Nanobody designs against a DUF357 domain-containing protein

Target sequence: MNQRERIEKDLTMFEERLEKIDLSRASKIVFIAVAMAKQYHSDAKYYLEKKDYFTAFGCINYAHGLLDAHLKIKNKKEKKKKG

Starting nanobody (VHH): EVQLVESGGGLVQPGGSLRLSCAASGRTDEIGNMAWFRQAPGQEREFVAGILLSVDLTLYADSVRGRFTNSRDNSKNTLYLQMNSLRAEDTAVYYCAAQKPGSRIDLEDPSLYAYWGQGTLVTVSS

Structure prediction before any mutation:
């Protein structure tokens, strides 16, 4: 998988993950973190179009990281451990 | 090149209102998140309000929350700051600033902003 294809896959995965998040009852902190993640997703698309794959990859991975951190914290009470 | 031009500053009495404008021109596709900063004489530049451009979410400094409102007019590439219930401590030169897309989102850090306007003076006095 080349750099463009990897970034496109990560962009699509972010969109799919976002569709599963219910923000209607989200705390202010979660709402802001998801908004930041959406902004970085948009930035990744901008740099992918410019063929700046290094910057695009950084942006979309940061976007996923913001979702990961908040979702993992929310799920701590379910007695699951990071593997 | 990106250019930012502020306008709307002036003299106003305490309790009054002003609306600042920041008109963006040039390579506006290179404009990411935007913010207002202000600087009073002898003070460091202070964050006032910032906007996450693609999601249209505004964040405010605690000192202005509830009194100031950011908004945008995409048709004019213009960012507005509505300032209500003005106080003497709001007296400052107000600067519009913009990040490039992909910049670290820490809206309060002026070192993360690539583009700056020349500023517009707001004076609040009786």
């Amino acid at each position: 998988m080349n750099q463009r294809e990897r970034i496109e896959k990560d962009l699509t995965m972010f969109e799919e993950r976002l569709e599963k998040i219910d923000l209607s009852r989200a705390s202010k902190i979660v709402f802001i973190a998801v908004a930041m993640a959406k902004q970085y997703h948009s930035d990744a698309k901008y740099y992918l179009e410019k063929k700046d794959y290094f910057t695009a990859f950084g942006c979309i991975n940061y976007a996923h990281g913001l979702l990961d951190a908040h979702l993992k914290i929310k799920n701590k009470k379910e007695k699951k451990k990071k593997g | 090149e990106v250019q930012l031009v502020e306008s709307g500053g002036g003299l106003v009495q305490p309790g009054g209102s002003l609306r600042l404008s920041c008109a963006a021109s040039g390579r506006t596709d290179e404009i990411g998140n935007m913010a207002w900063f202000r600087q009073a004489p002898g003070q460091e530049r202070e964050f006032v309000a910032g906007i996450l451009l693609s999601v249209d979410l505004t964040l405010y400094a605690d000192s202005v929350r509830g009194r100031f409102t950011n908004s945008r007019d995409n048709s004019k590439n213009t960012l507005y700051l509505q300032m209500n219930s003005l106080r003497a401590e709001d007296t400052a030169v107000y600067y519009c600033a913009a990040q490039k897309p992909g910049s670290r989102i820490d809206l309060e850090d002026p070192s993360l902003y690539a583009y700056w306007g020349q500023g517009t003076l707001v004076t609040v006095s009786s």

The site lies on helices of the target, a DUF357 domain-containing protein. At the start, the nanobody's CDR2 lies against target A35, M36 and K38 and hydrogen bonds to target Q39 and S42. CDR3 covers target M36, Q39, Y40, D43, Y46 and Y47, and D29 of CDR1 reaches target Y46 and K50.

Numbering runs sequentially along each chain, not by an antibody scheme, and residues belong to the nanobody unless marked as the target's. All structures and binding outcomes here are computed, and none is measured. Each design is made from the template, meaning the best design up to that point.

1. With N33→S + S103→T, predicted binding improves. In CDR1, N33 rests against target Q39, whereas the shorter S33 has no lasting contact. In CDR3, T103 only grazes target Y40, where S103 had a backbone hydrogen bond. The G32 backbone now bonds to target Q39 and P101 settles against target D43, although CDR2 gives up contacts with target A35, Q39 and S42. The benefit may come from this resettling of neighbours, and neither mutation can be credited alone. This design becomes the template.

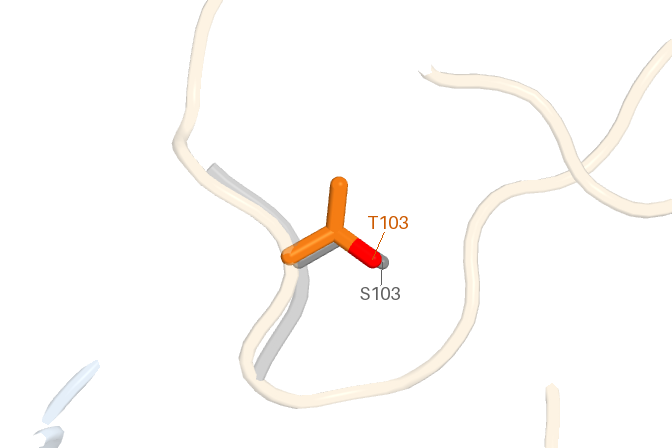
Close-up of S103→T, old side chain gray and new orange; target residues, blue in these close-ups, are too distant to be drawn here. Throughout, dashed lines are the polar contacts of just the one model drawn; the text goes by what most predictions agree on, which may be fewer bonds.

2. Note on L112→K: predicted binding stays put. Neither leucine nor lysine at this CDR3 position keeps contact with the target, which probably explains why the added charge is tolerated. Elsewhere, CDR2 regains hydrogen bonds to target Q39 and S42, and R104 leans on target Y62, with no clear benefit. The template keeps L112.

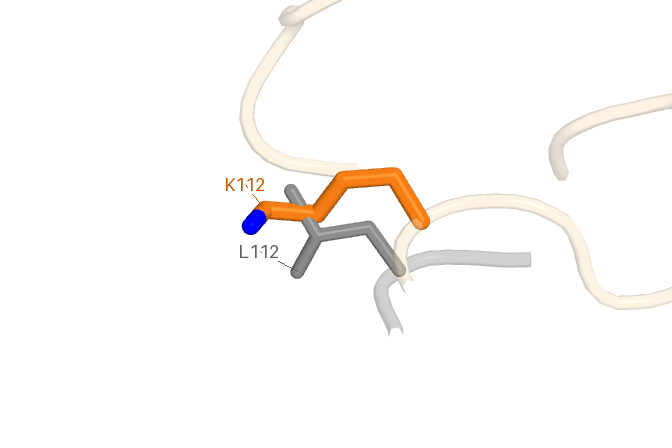
Close-up of L112→K, with no target residue near enough to draw.

3. Scored D29→G + G102→E. Predicted verdict: large loss. In CDR1, glycine removes the side chain that lies against target Y46 and hydrogen bonds to it. In CDR3, the backbone bond from G102 to target D43 disappears, and the nanobody adopts a different pose. A glutamate beside that acidic residue may be repelled or crowded, but either mutation could drive the change. Both are dropped.

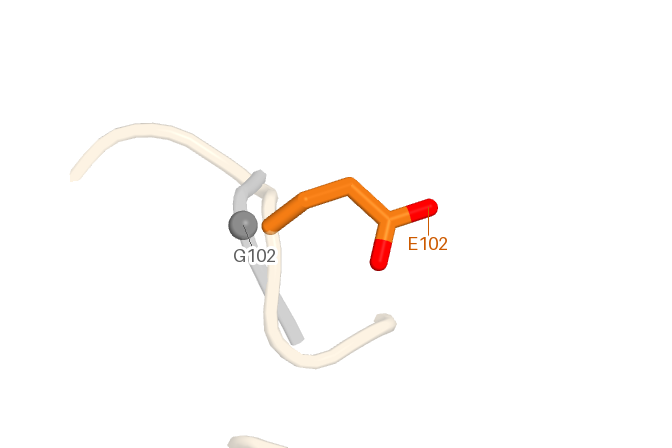
Close-up of G102→E, with the old binder laid onto the new pose and no target residue near enough to draw.

4. Note re L53→M + P101→L: weakens predicted affinity for the target. In CDR2, M53 only brushes target Q39, as leucine does. In CDR3, L101 retains proline's packing against target D43, Y46 and Y47 and its backbone bond to the last of these, while S54 gains a bond to target S42. The contacts do not explain the decline. The template stands.

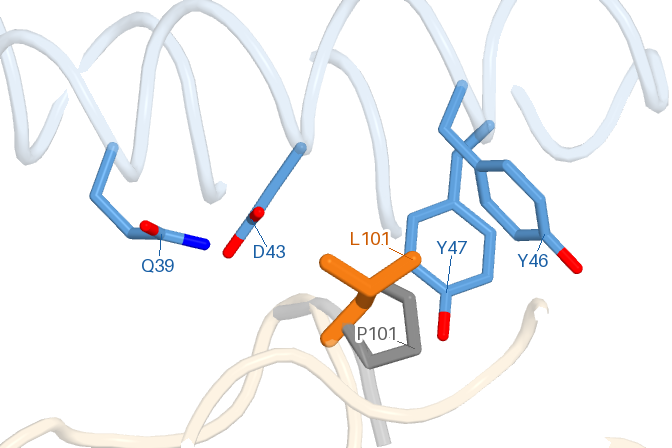
Close-up of P101→L with target Q39, D43, Y46 and Y47.

5. Looking at L52→H + T103→V, the predicted binding verdict is strongly unfavorable. In the template, L52 of CDR2 sits against target Q39 and T103 skims target Y40. The variant cannot be placed reliably, so its contacts are unknown. A polar ring may fit poorly where leucine packs, though the valine could also contribute. Neither is kept.

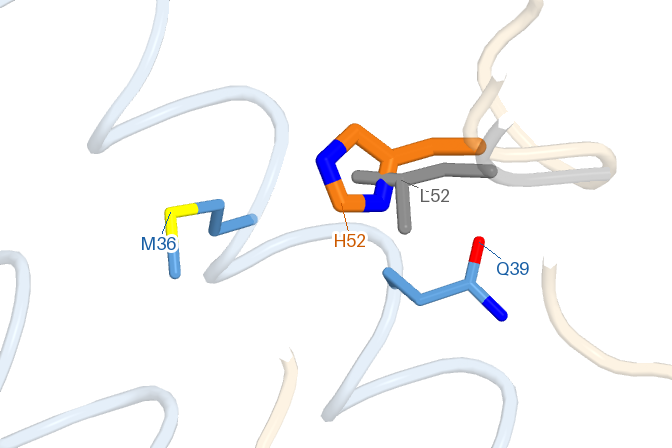
Close-up of L52→H with target M36 and Q39.

6. With I105→P, modelled binding weakens. I105 in CDR3 nestles against target M36, Q39 and Y40 and makes a backbone hydrogen bond to that tyrosine. Proline touches target M36, Y40 and Y62 but loses the bond, plausibly because it has no backbone NH to donate. A new bond from the R104 backbone to target Y40 apparently does not compensate. I105 stays.

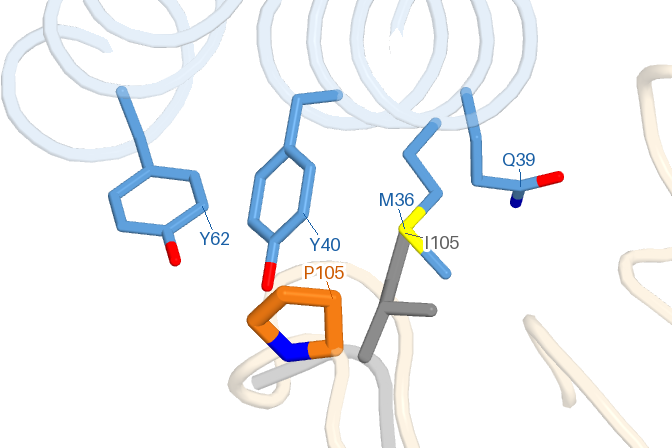
Close-up of I105→P with target M36, Q39, Y40 and Y62.

7. Note on L57→P + R104→G: predicted binding goes down sharply. Both original residues are peripheral, with L57 of CDR2 grazing target A35 and R104 of CDR3 grazing target Y40 and Y62. Even so, no dependable pose emerges for the variant. Proline restricts a backbone and glycine loosens it, so altered loop shape seems a likelier cause than the loss of such light contacts. The pair is discarded.

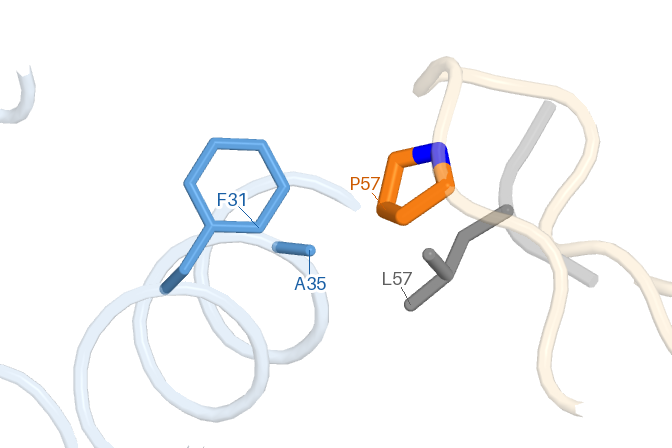
Close-up of L57→P with target F31 and A35.

8. Scored R27→K + D29→I. Predicted verdict: loss. In CDR1, R27 holds a positive charge near target K50, and K27 no longer makes that approach, which should if anything help. I29 still lies against target Y46, but its hydrocarbon side chain cannot make aspartate's hydrogen bond. That bond is the more likely cost, although the mutations are not separated here. The template is unchanged.

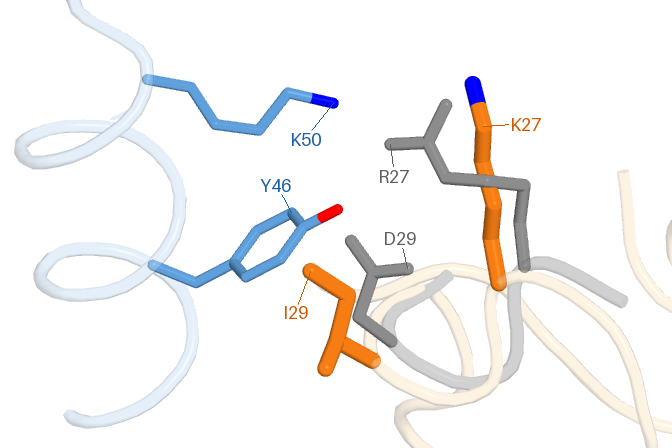
Close-up of R27→K + D29→I with target Y46 and K50.

9. Note re L59→N + R104→I: weakens expected affinity for the target. L59 in CDR2 makes a hydrophobic contact with target I32 that the polar asparagine loses. I104 still skims target Y40 but no longer reaches target Y62. S54 and V55 pick up contacts with target Q39, S42 and A35, yet these may not offset the missing leucine packing. Neither mutation is carried forward.

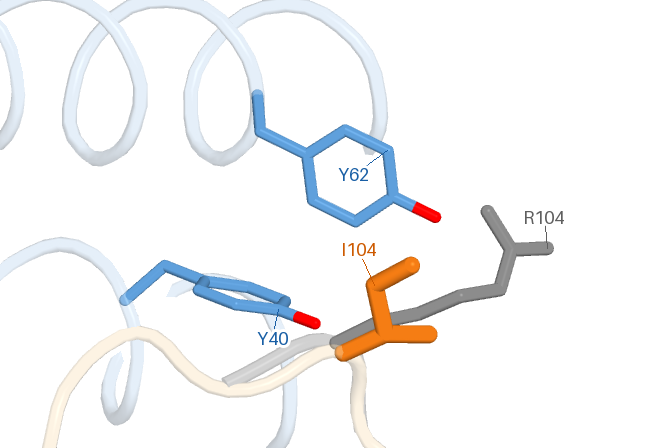
Close-up of R104→I with target Y40 and Y62.

10. Looking at S54→A + Q99→M, the predicted binding verdict is favorable. In CDR2, A54 keeps the backbone bond to target Q39 and replaces serine's side-chain bond with packing on the same residue. L52 regains target A35, and the L53 backbone bonds to target Q39 again. Position 99 in CDR3 has no lasting contact before or after. A better-seated CDR2 is a reasonable reading, though M99 could act indirectly. Both mutations enter the template.

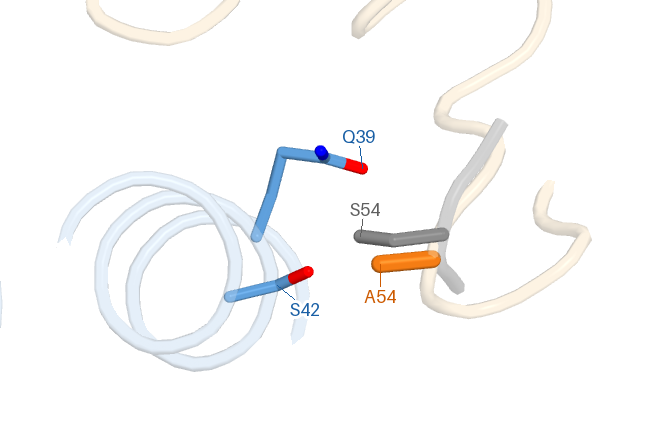
Close-up of S54→A with target Q39 and S42.

11. With L52→G, predicted binding weakens. Leucine covers the hydrophobic pair of target A35 and M36, while glycine merely brushes target Q39. Both G32 and A54 lose their hold on that glutamine as S33 and L53 move onto it, and D56 meets target F31. This single mutation suggests that L52 supplies packing and also helps position the surrounding loops. L52 is retained.

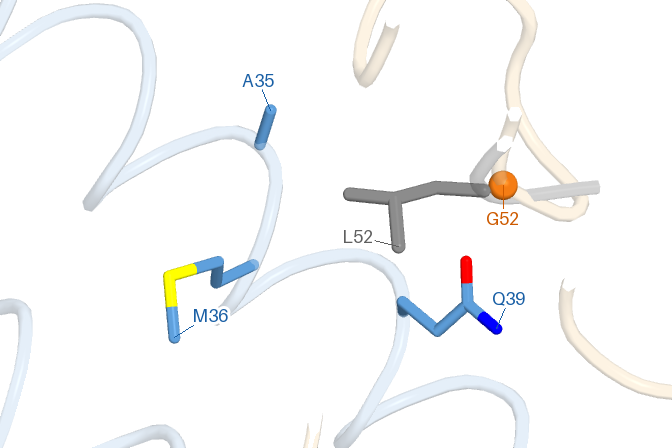
Close-up of L52→G with target A35, M36 and Q39.

12. Note on D29→M + P101→W: computed binding goes down steeply. D29 and P101 both lie against target Y46 in the template, and the proline also meets target D43 and Y47. The variant has no trustworthy placement. Methionine lacks the carboxylate that bonds to target Y46, and a rigid indole may be hard to fit nearby, but their shares cannot be separated. Both are dropped.

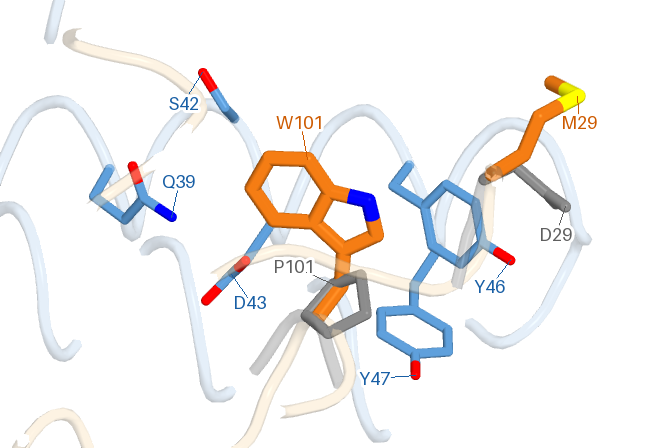
Close-up of D29→M + P101→W with target Q39, S42, D43, Y46 and Y47.

13. Scored D29→W. Predicted verdict: loss. Tryptophan makes only glancing contact with target Y46, giving up aspartate's packing and hydrogen bond. The close approach of R27 to the like-charged target K50 also goes, without rescuing the design. Changed alone here, position 29 appears to favor a small hydrogen-bond acceptor, consistent with the glycine, isoleucine and methionine designs. D29 stays.

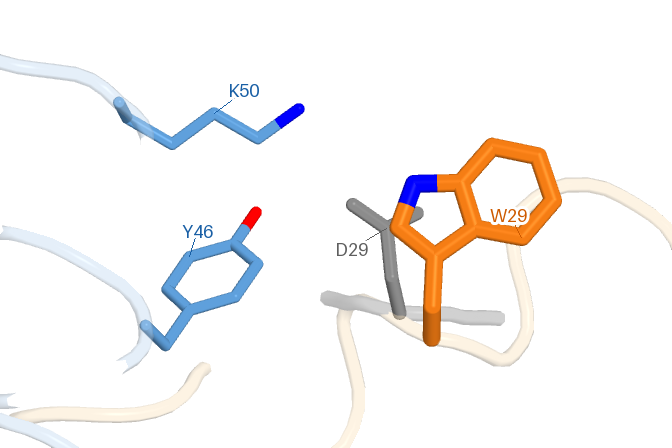
Close-up of D29→W with target Y46 and K50.

14. Note re G32→Q + R104→N: weakens modelled affinity for the target. In CDR1, Q32 lies against target Q39 and hydrogen bonds to target D43, but glycine's backbone bond to target Q39 is gone. L52 also slips off target A35, while N104 grazes target Y40 much as arginine does. A side chain at 32 may disturb the close backbone fit, though an effect of N104 cannot be excluded. The template stands.

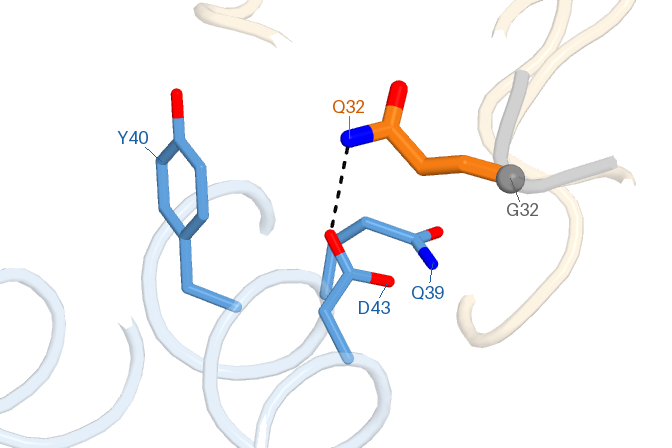
Close-up of G32→Q with target Q39, Y40 and D43.

15. Looking at G32→L + P101→N, the computed binding verdict is strongly unfavorable. The mutations alter both the residue whose backbone bonds to target Q39 and the one lying across target D43, Y46 and Y47, and no convincing pose results. Leucine may crowd CDR1, and a short polar asparagine may cover the tyrosines poorly. Neither is kept.

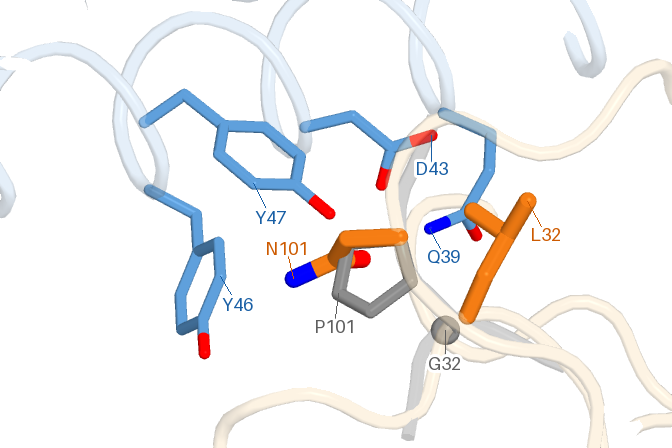
Close-up of G32→L + P101→N, laid onto the earlier design's pose, with target Q39, D43, Y46 and Y47.

16. With A54→I, predicted binding weakens. Isoleucine preserves alanine's backbone bond and packing with target Q39 and additionally reaches target S42, so the contacts alone do not account for the result. A bulky, branched side chain may strain a loop lying this close to the helix. A54 remains.

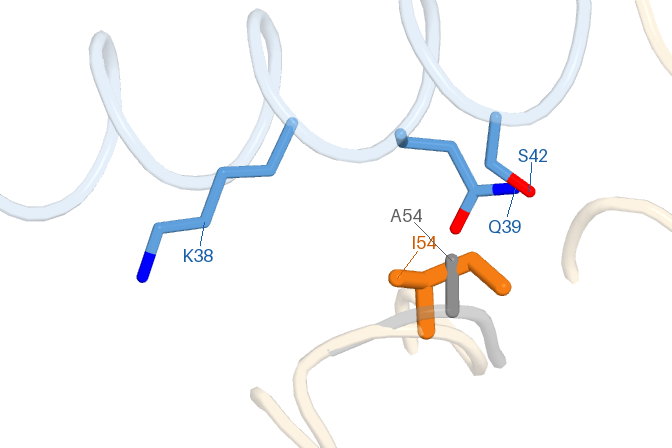
Close-up of A54→I with target K38, Q39 and S42.

17. Note on G32→P + R104→E: expected binding goes down sharply. In the template, the G32 backbone bonds to target Q39 and R104 lightly touches target Y40, but the variant cannot be positioned with confidence. Proline may forbid the backbone shape that glycine adopts, and the charge reversal at 104 could add to the cost. Both are discarded.

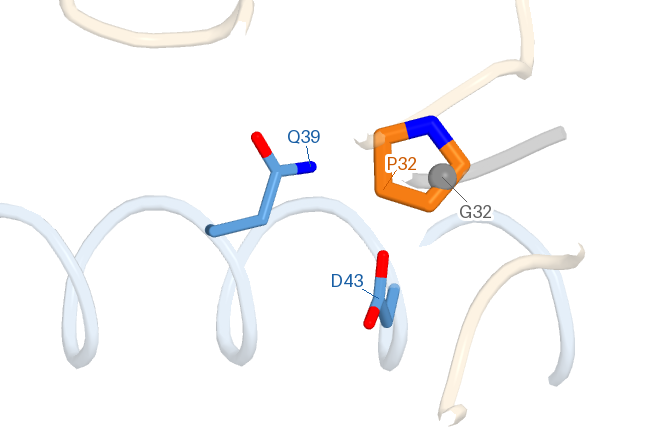
Close-up of G32→P with target Q39 and D43.

18. Scored A54→R + I105→A. Predicted verdict: large loss. R54 keeps its hold on target Q39, reaches target S42 and forms a salt bridge with target D43. A105 retains target M36 and Y40, including the backbone bond, but loses target Q39. L52 shifts from target A35 to Q39, and CDR1 gains hydrogen bonds. Excess bulk at 54, thinner hydrophobic packing at 105, or both may outweigh the new polar contacts. The template is unchanged.

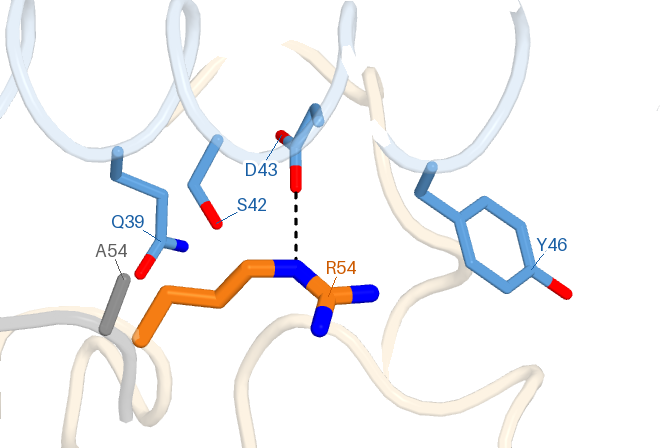
Close-up of A54→R with target Q39, S42, D43 and Y46.

19. Note re P101→R: improves predicted affinity for the target. Arginine preserves proline's packing against target D43, Y46 and Y47 and the backbone bond to target Y47. It adds a salt bridge with target D43 and a hydrogen bond to target S42, and R27 no longer sits near target K50. Its flexible stem probably substitutes for the proline ring while its tip supplies a complementary charge that leucine, tryptophan and asparagine lack. R101 is kept.

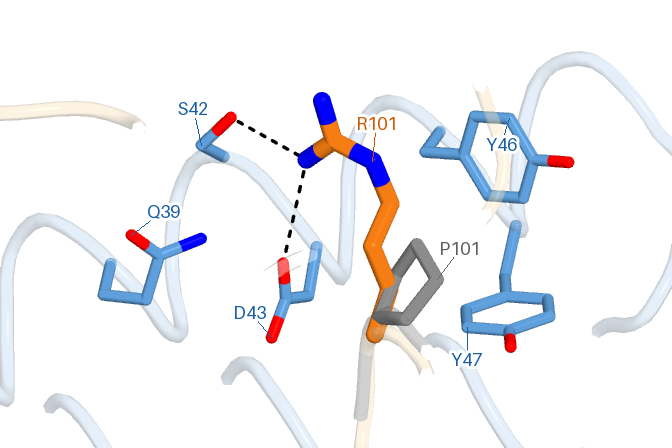
Close-up of P101→R with target Q39, S42, D43, Y46 and Y47.

Design 19 is the best overall, carrying N33→S + S54→A + Q99→M + P101→R + S103→T. Its predicted binding is far better than that of the starting nanobody, and its interface is modelled with confidence.

Final sequence: EVQLVESGGGLVQPGGSLRLSCAASGRTDEIGSMAWFRQAPGQEREFVAGILLAVDLTLYADSVRGRFTNSRDNSKNTLYLQMNSLRAEDTAVYYCAAMKRGTRIDLEDPSLYAYWGQGTLVTVSS

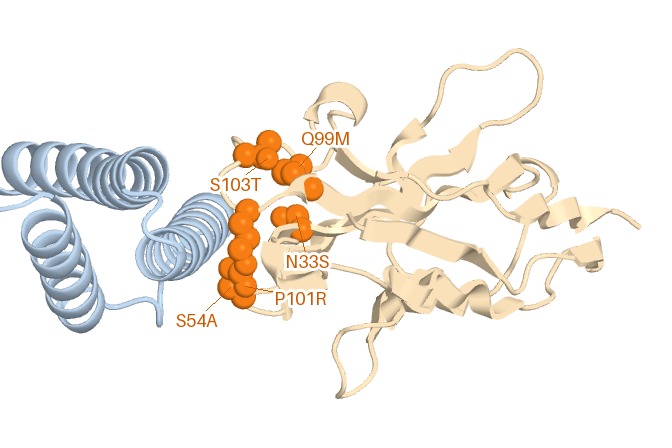
The whole final complex, target pale blue and nanobody pale orange, with side chains that differ from the start as orange spheres.

The predictions favor a binder that surrounds target Q39 with backbone hydrogen bonds, here from G32, L53 and A54. Small residues appear to suit this close approach, with glycine at 32 and alanine at 54. Beside it, the favored side chains are aliphatic: L52 on target A35 and M36, L59 on target I32, and I105 across target M36, Q39 and Y40, with its backbone bonded to that tyrosine. V55 rests on target K38 but is never varied.

Further along the helix, the predictions favor polar partners. Arginine at 101 pairs with target D43 and S42 while lying against target Y46 and Y47. The G102 backbone also bonds to target D43, and aspartate at 29 bonds to target Y46.

Single mutations argue against tryptophan at 29, glycine at 52, isoleucine at 54 and proline at 105. Paired mutations suggest, less firmly, avoiding side chains at 32 and 102, proline at 57 and replacement of R104. An added contact is not enough by itself: arginine reaches target D43 from either 54 or 101, but predicted binding improves only in the design that also preserves the existing packing.